Engineer: The target is large ribosomal subunit protein uL22: MKAIAKYKYAKSSAQKIRLVANLIRNKSVYEANNILENSNKKSARLIKKLLNSAVANAKHNNKMKSEKLKVYSIFVDEGSRFKRIIPRAKGHADNILKRTSHITLVISD

The starting binder is a nanobody: QLQLVESGGGLVQAGGSMRLSCAASRNVDLVRMGWHRQAPGKQRELVAKIVVDEPDYADSVKGRFTISRDNTKNTVYLQMNSLKVEDTAVYYCAAIAHETGQTYWGQGTQVTVSS

Backbone model:
Amino acid sequence: MKAIAKYKYAKSSAQKIRLVANLIRNKSVYEANNILENSNKKSARLIKKLLNSAVANAKHNNKMKSEKLKVYSIFVDEGSRFKRIIPRAKGHADNILKRTSHITLVISD
Amino acid sequence: QLQLVESGGGLVQAGGSMRLSCAASRNVDLVRMGWHRQAPGKQRELVAKIVVDEPDYADSVKGRFTISRDNTKNTVYLQMNSLKVEDTAVYYCAAIAHETGQTYWGQGTQVTVSS
Repeated sequence: MKAIAKYKYAKSSAQKIRLVANLIRNKSVYEANNILENSNKKSARLIKKLLNSAVANAKHNNKMKSEKLKVYSIFVDEGSRFKRIIPRAKGHADNILKRTSHITLVISD
Repeated sequence: QLQLVESGGGLVQAGGSMRLSCAASRNVDLVRMGWHRQAPGKQRELVAKIVVDEPDYADSVKGRFTISRDNTKNTVYLQMNSLKVEDTAVYYCAAIAHETGQTYWGQGTQVTVSS
């Protein structure tokens, strides 16, 4: 039995998120939490929120037991970009493009 | 190496239907299977995907296309109904292996919709 959780429009690049995602793929939920807790990276905080949501959904919707849960798969898609405007001297403003990502996490018992 | 083999493409008149198939060469667990397409001069775009058993569709094909999979055959299908000329493209099968998160692509199959 599997539960899916998604995090859309995360404000980080897919490459950065994949570095952390690859660490927890195929780990138990308890091992994955330990890895994420011991990381100071923004991507680890994003993935931890997603993991907690997936576990809650698995327990509530599918009546799965949390001690049997593992990270079945996790993968990251590139999302749309958004503009940030940076004020500059002489009345000019610069535009920069910030990347977003969509994270999909699948847990199973 | 995992290979994805598409079949079922060809020529069809507008308003017609067509079914695409894509089979994986090995019995591996694919957490995601899907279809992308690329029209001449355009970028490749997602058409439909299925993650585990949850389908998702691009807005341009909702209500006309249906994705399904047969896990016993490691095969994904795209049923295309009410075809329009703008659906003309090369259609590519894509899949993600659950254990590695690696994406695999097929070689593509041409779909041509004539008016």

Where do they meet?

Analyst: Every structure and outcome here is a computed prediction, not an assay result. Numbering runs sequentially along each chain, without an antibody scheme.

The site lies mostly on the target's strands. Binder Val31, Arg32, Val51 and Ile96 gather around target Phe75. The binder's CDR2 loop reaches target Lys2, Ile4, Lys6 and Val106, while CDR3 hydrogen bonds to target Arg25, Asn26, Tyr72 and Ser73. This design is our first baseline, and each variant is made from the baseline and compared with it.

Engineer: In CDR3, Thr100 makes a backbone hydrogen bond to target Arg25. Does T100Q retain, exceed or fall short of the baseline's predicted binding?

Analyst: It falls far short, and no reliable pose emerges. Glutamine could make the same backbone bond, so the contacts don't explain this. Threonine's branched side chain may help shape the loop.

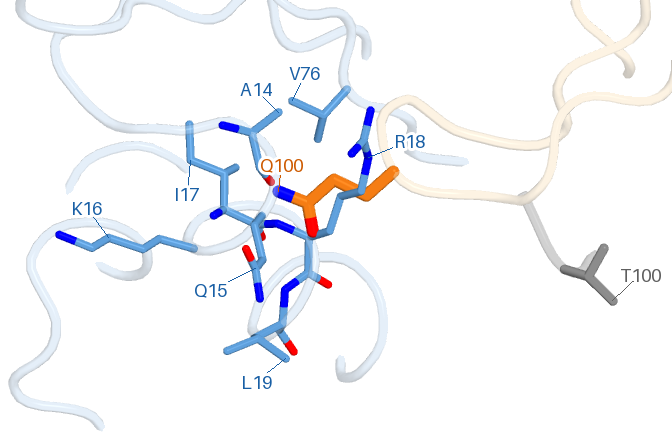
T100Q is overlaid on the baseline pose with target Gln15, Arg18 and Val76, the old side chain in gray, the new in orange and target residues in blue. Only one of the repeated predictions is pictured each time, with dashes for its possible hydrogen bonds; some don't hold up in repeat predictions, and the text doesn't count them.

Engineer: Binder Val31 rests on target Tyr72, Ser73 and Phe75, and binder Ile96 shares that phenylalanine. With V31Y and I96L, is modelled binding more or less avid?

Analyst: Much less avid, with no dependable placement. Tyrosine may crowd a space suited to valine, but this pair alone can't show which change is responsible.

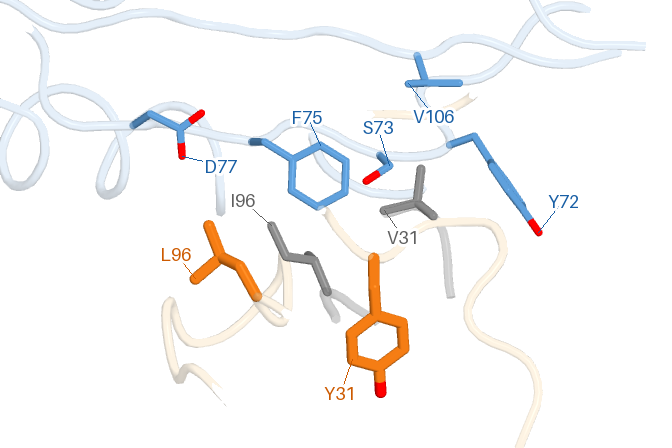
V31Y and I96L are shown with target Tyr72, Ser73 and Phe75.

Engineer: Binder His98 lies against target Tyr72 and hydrogen bonds to its backbone and to target Ser73. Binder Gly101 grazes target Arg25. Are H98M and G101I bad news?

Analyst: Yes, predicted binding suffers badly, and the pose is uncertain. Methionine lacks histidine's hydrogen bond donor, and isoleucine adds bulk where there was no side chain. Either could unsettle CDR3.

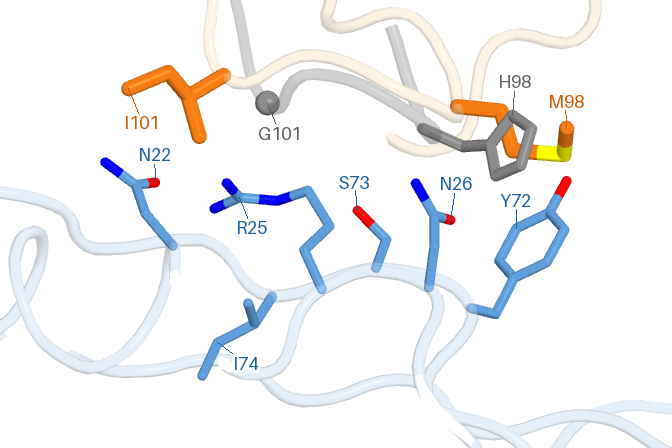
H98M and G101I appear with target Arg25, Asn26, Tyr72 and Ser73.

Engineer: I only have budget for improvements. Does I96L alone qualify, changing the isoleucine that sits against target Phe75?

Analyst: It doesn't; computed binding drops steeply, leaving no trustworthy pose. Leucine is the same size but branches farther from the backbone, so shape appears to matter here. This change could be enough to explain the earlier loss alongside V31Y.

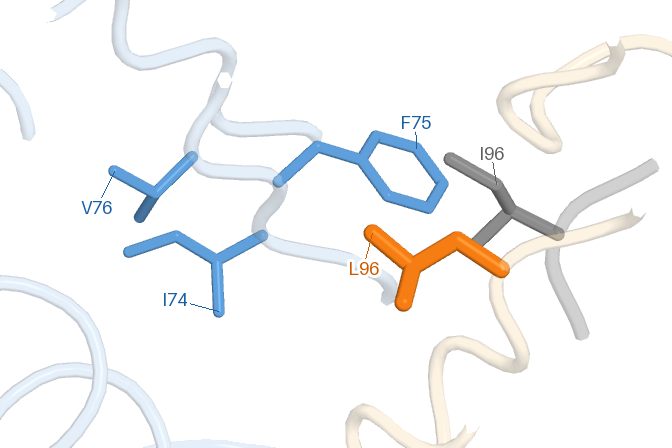
I96L is shown beside target Ile74, Phe75 and Val76.

Engineer: Binder Glu54 touches target Ile4 and forms a salt bridge with target Lys6. Does E54W, together with T100Q at the backbone link to target Arg25, leave binding intact?

Analyst: No, it is predicted to be severely impaired, with no clear pose. Tryptophan cannot keep the salt bridge, but T100Q is already damaging alone, so the cost of E54W is unknown.

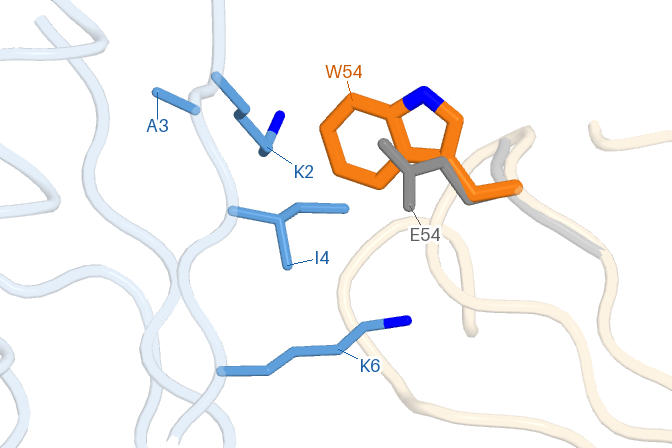
E54W is overlaid on the baseline pose near target Lys2, Ile4 and Lys6.

Engineer: Back to binder His98, which holds target Tyr72 and Ser73. Does H98R match, exceed or fall short of the baseline?

Analyst: It exceeds it in predicted binding and becomes the baseline. Arg98 keeps the packing on target Tyr72, the hydrogen bond to that residue's backbone, and its own backbone bond to target Ser73. It also adds a hydrogen bond to target Asn26. Arginine's length and multiple donors probably let it reach a new partner without releasing the old ones.

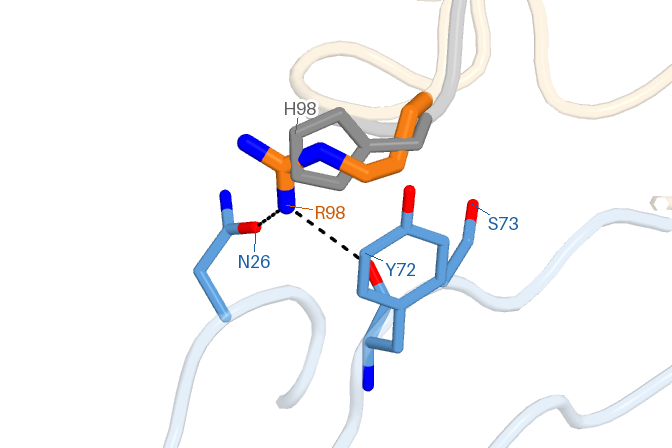
H98R is shown with target Asn26, Tyr72 and Ser73.

Engineer: E54D shortens the side chain touching target Ile4 and Lys6, and R98H replaces the arginine reaching target Asn26. More avid or less?

Analyst: Less avid, by prediction. Binder Asp54 keeps the salt bridge to target Lys6 but loses the packing on target Ile4, and His98 gives up the bond to target Asn26. A new bridge between binder Lys49 and target Asp77 apparently doesn't compensate. Undoing H98R could explain the drop, so the effect of E54D stays unclear.

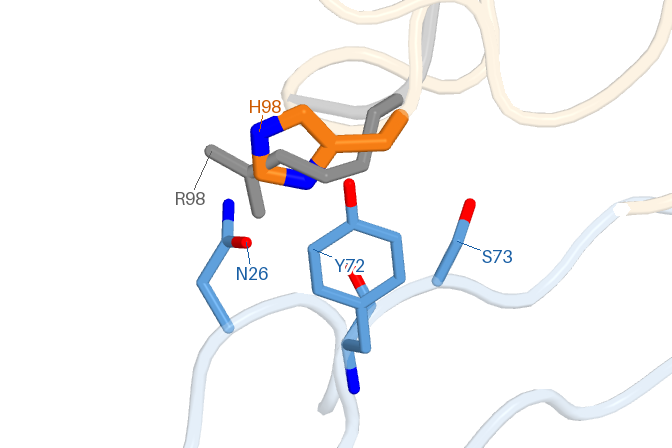
R98H is shown with target Asn26, Tyr72 and Ser73.

Engineer: Binder Arg32 leans on target Phe75 and pairs with target Asp77, while binder Ala97 just brushes target Ser73. Do R32K and A97E spell trouble?

Analyst: Yes, expected binding suffers greatly, and the binder has no settled placement. Lysine keeps the charge but loses arginine's flat end group, while glutamate brings bulk and charge close to the target strand. Either might be responsible.

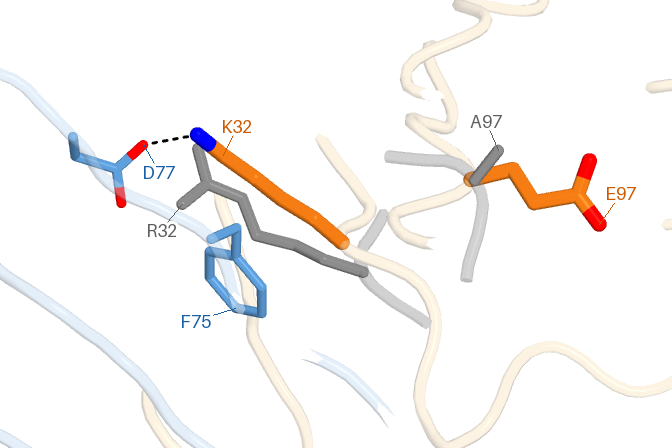
R32K and A97E appear with target Phe75 and Asp77.

Engineer: Binder Ile96 contacts target Phe75, and the backbone of binder Glu99 bonds to target Asn26. Does I96M with E99Q earn a place in the budget?

Analyst: It doesn't; predicted binding goes far down. Both new residues keep those contacts, but binder Arg98 loses its backbone bond to target Ser73. Methionine may shift the loop, which would fit the sensitivity seen with leucine, though the two changes aren't separated.

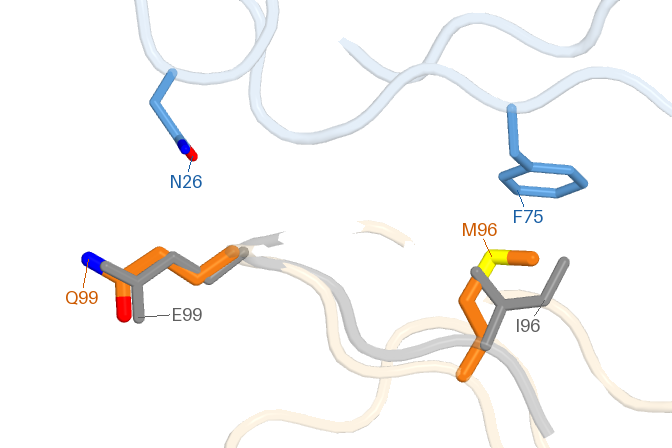
E99Q and I96M appear with target Asn26 and Phe75.

Engineer: R32S removes the arginine on target Phe75 and Asp77, and E99N alters the residue whose backbone holds target Asn26. Does binding survive?

Analyst: Yes, and it is predicted to improve, so both changes join the baseline. Ser32 hardly reaches target Phe75, and Asn99 keeps the backbone bond. Binder Lys49 now pairs with target Asp77 and binder Asp56 with target Lys6, while binder Asp29 loses its hydrogen bond to target Tyr72. The rearranged salt bridges may explain the gain, but neither change can take the credit alone.

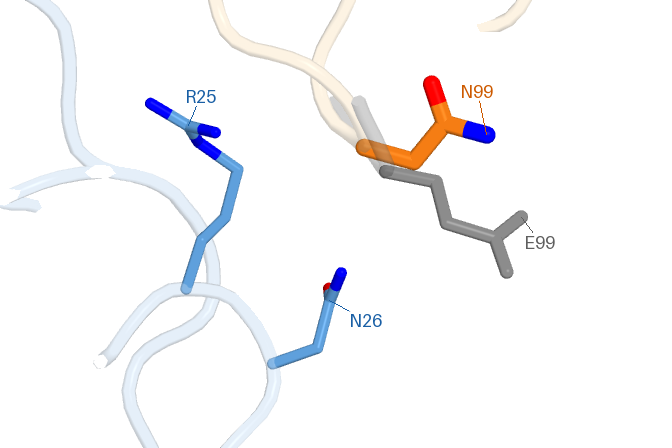
E99N is shown beside target Arg25 and Asn26.

Engineer: Binder Val51 now rests on target Ile4 and Phe75, and binder Arg98 links target Asn26, Tyr72 and Ser73. Where does V51M with R98W stand against the baseline?

Analyst: Far short in computed binding, without a credible pose. Tryptophan probably cannot reproduce arginine's spread of hydrogen bonds, and methionine may be too long for the valine's space.

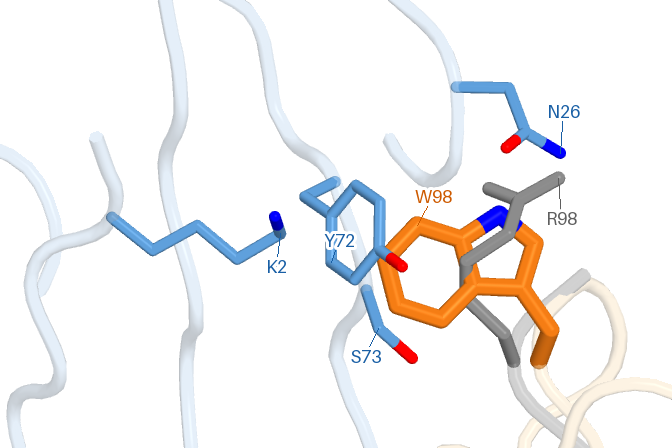
R98W is overlaid on the baseline pose near target Asn26, Tyr72 and Ser73.

Engineer: Binder Lys49 bridges to target Asp77, and binder Val52 nestles among target Lys2, Ile4 and Val106. Do K49A and V52W make binding tighter or weaker?

Analyst: Much weaker in the prediction, and the pose is unresolved. Alanine cannot form the salt bridge, and tryptophan may overfill the patch. Their shares of the loss are unknown.

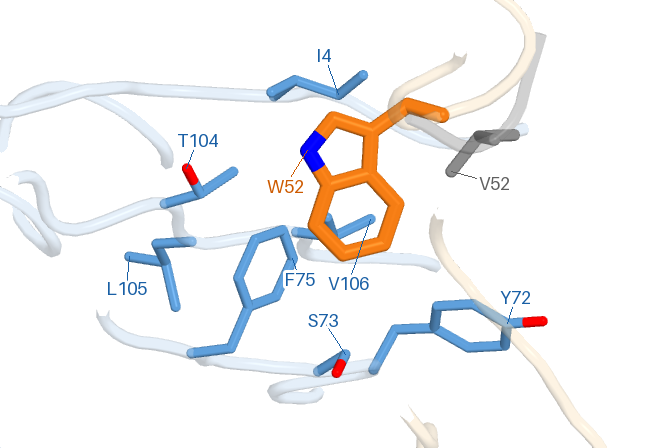
V52W is overlaid on the baseline pose near target Ile4, Phe75 and Val106.

Engineer: Is V31F bad news, given the valine's seat on target Tyr72, Ser73 and Phe75?

Analyst: Yes, modelled binding suffers heavily, with no reliable pose. Two neighbouring aromatic rings don't guarantee room for a third. The space seems to suit a compact side chain, which also fits the variant containing V31Y.

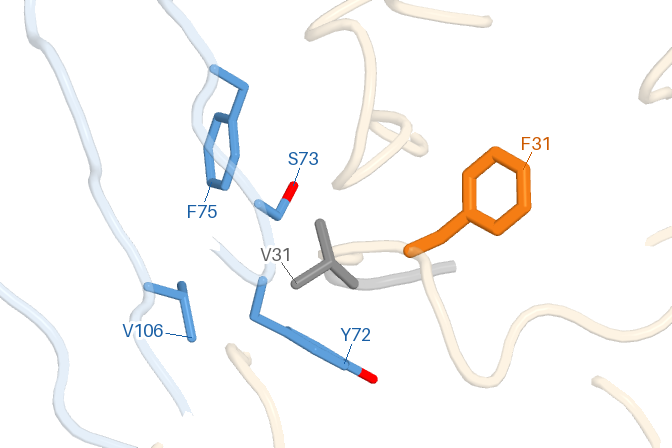
V31F is overlaid on the baseline pose among target Tyr72, Ser73 and Phe75.

Engineer: Binder Gly101 lightly touches target Arg25, Ile74 and Phe75. Does G101W, with V51M at the contact with target Ile4 and Phe75, qualify as an improvement?

Analyst: It doesn't; predicted binding falls sharply, and no placement is convincing. Glycine may let CDR3 lie close to the target in a way tryptophan cannot, though V51M could also contribute.

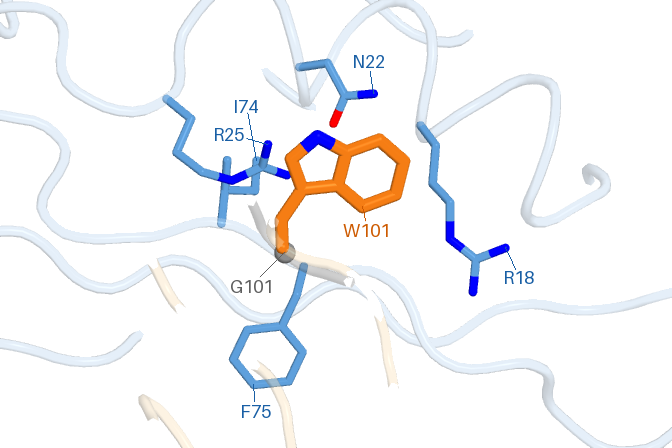
G101W is overlaid on the baseline pose near target Arg25, Ile74 and Phe75.

Engineer: Does R98Y leave binding intact, replacing the arginine that holds target Asn26, Tyr72 and Ser73?

Analyst: No, it greatly impairs computed binding. Tyr98 still lies against target Tyr72 and keeps its backbone bond to target Ser73, but the hydrogen bonds to target Asn26 and the Tyr72 backbone disappear. Binder Asp29 regains its bond to that tyrosine without rescuing the variant. Position 98 apparently needs side-chain hydrogen bonding as well as packing.

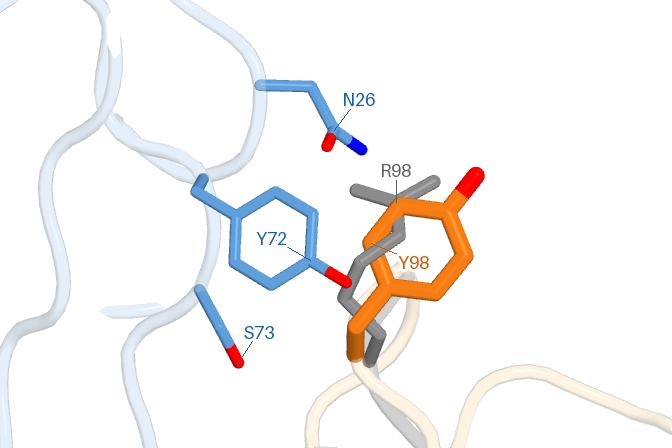
R98Y is shown with target Asn26, Tyr72 and Ser73.

Engineer: V51I adds a carbon to the valine on target Ile4 and Phe75. Does it retain, exceed or fall short of baseline binding?

Analyst: It roughly retains the predicted binding, so the baseline keeps valine. Ile51 holds both contacts and reaches target Thr104, but binder Val52 loses touch with target Val106. The gain and loss may cancel.

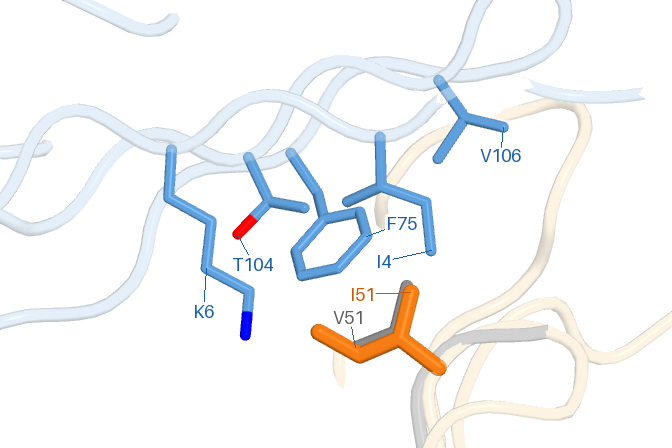
V51I appears with target Ile4, Phe75, Thr104 and Val106.

Engineer: And V52I, where the valine meets target Lys2, Ile4 and Val106: more or less avid?

Analyst: About equally avid as modelled, and it isn't carried forward. Ile52 touches the same three residues, so the extra carbon seems to fit without adding anything useful.

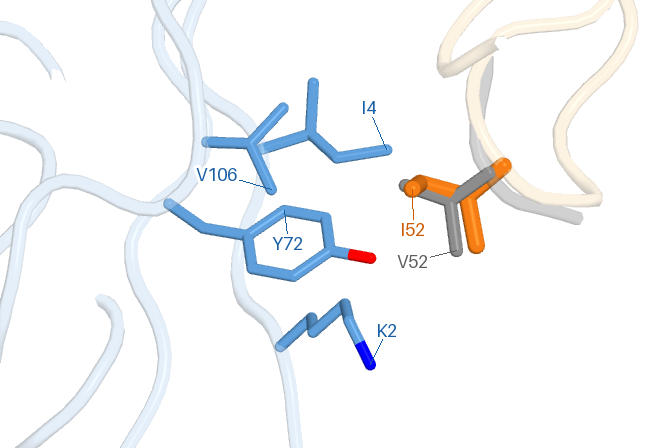
V52I appears with target Lys2, Ile4 and Val106.

Engineer: Binder Leu30 has no consistent contact with the target, and binder Lys49 pairs with target Asp77. Are L30F and K49R bad news?

Analyst: No, good news: predicted binding rises, and both enter the baseline. Arg49 keeps the salt bridge, and Phe30 likewise makes no lasting target contact. Arginine may meet the carboxylate with better geometry, or phenylalanine may steady CDR1 from within. The contacts don't decide between these.

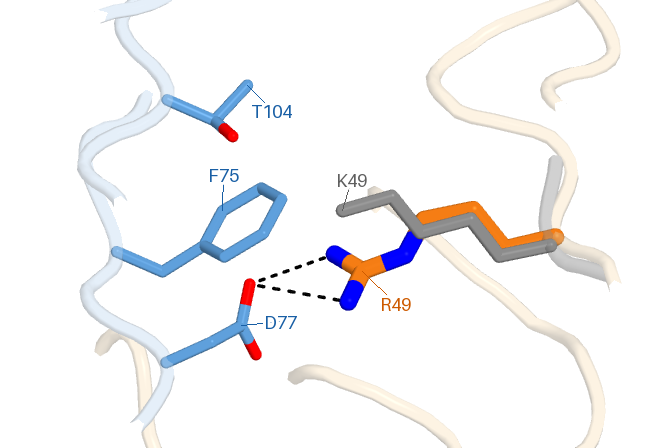
K49R is shown with target Phe75, Asp77 and Thr104.

Engineer: V31Y replaces the valine on target Tyr72, Ser73 and Phe75, and G101W the glycine skimming target Arg25, Ile74 and Phe75. Is that pair worth the budget?

Analyst: It isn't; expected binding plunges, with no dependable pose. Both put large rings where small residues approach the target, so crowding is a likely cause, as with V31F.

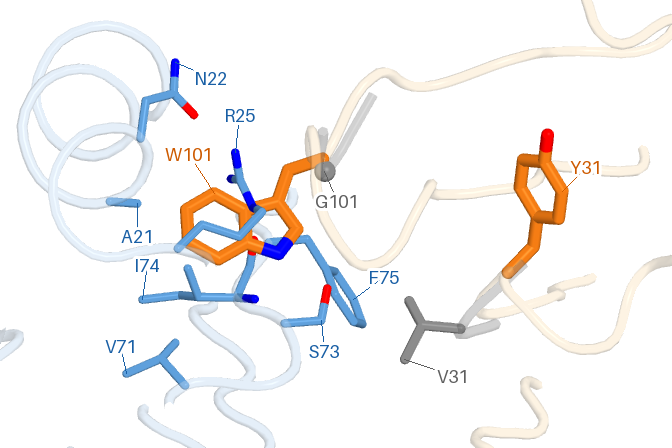
G101W and V31Y are overlaid on the baseline pose near target Arg25, Ser73, Ile74 and Phe75.

Engineer: Which design is best overall?

Analyst: The one carrying L30F, R32S, K49R, H98R and E99N: QLQLVESGGGLVQAGGSMRLSCAASRNVDFVSMGWHRQAPGKQRELVARIVVDEPDYADSVKGRFTISRDNTKNTVYLQMNSLKVEDTAVYYCAAIARNTGQTYWGQGTQVTVSS

Its predicted binding is far better than the starting design's, and its interface is modelled with confidence.

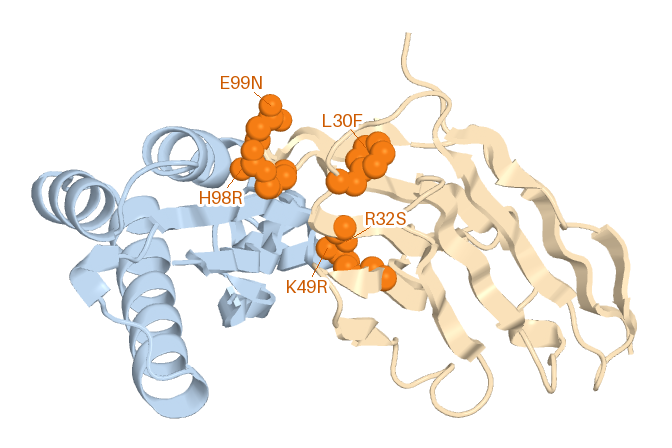
The final complex shows the target in pale blue and the binder in pale orange, with side chains that differ from the start as orange spheres.

Engineer: So what does this target want from a binder?

Analyst: The predictions favor compact, branched hydrophobic side chains against its strands. Binder Val31, Val51 and Ile96 surround target Phe75, and binder Val52 covers target Lys2, Ile4 and Val106. Positions 51 and 52 each accept isoleucine without gain, whereas even leucine is costly at 96.

Around that patch, they favor polar partners with enough reach. Arginine at binder position 98 is the best supported choice, joining target Asn26, Tyr72 and Ser73. Binder Arg49 and Asp56 complement the charges of target Asp77 and Lys6, and the backbones of binder Asn99 and Thr100 hold target Asn26 and Arg25.

They argue against phenylalanine at binder position 31, tyrosine at 98 and glutamine at 100, even though that last position bonds through its backbone. Methionine at 51 or 96, tryptophan at 52 and bulk at 101 also look risky, but that evidence comes only from paired changes.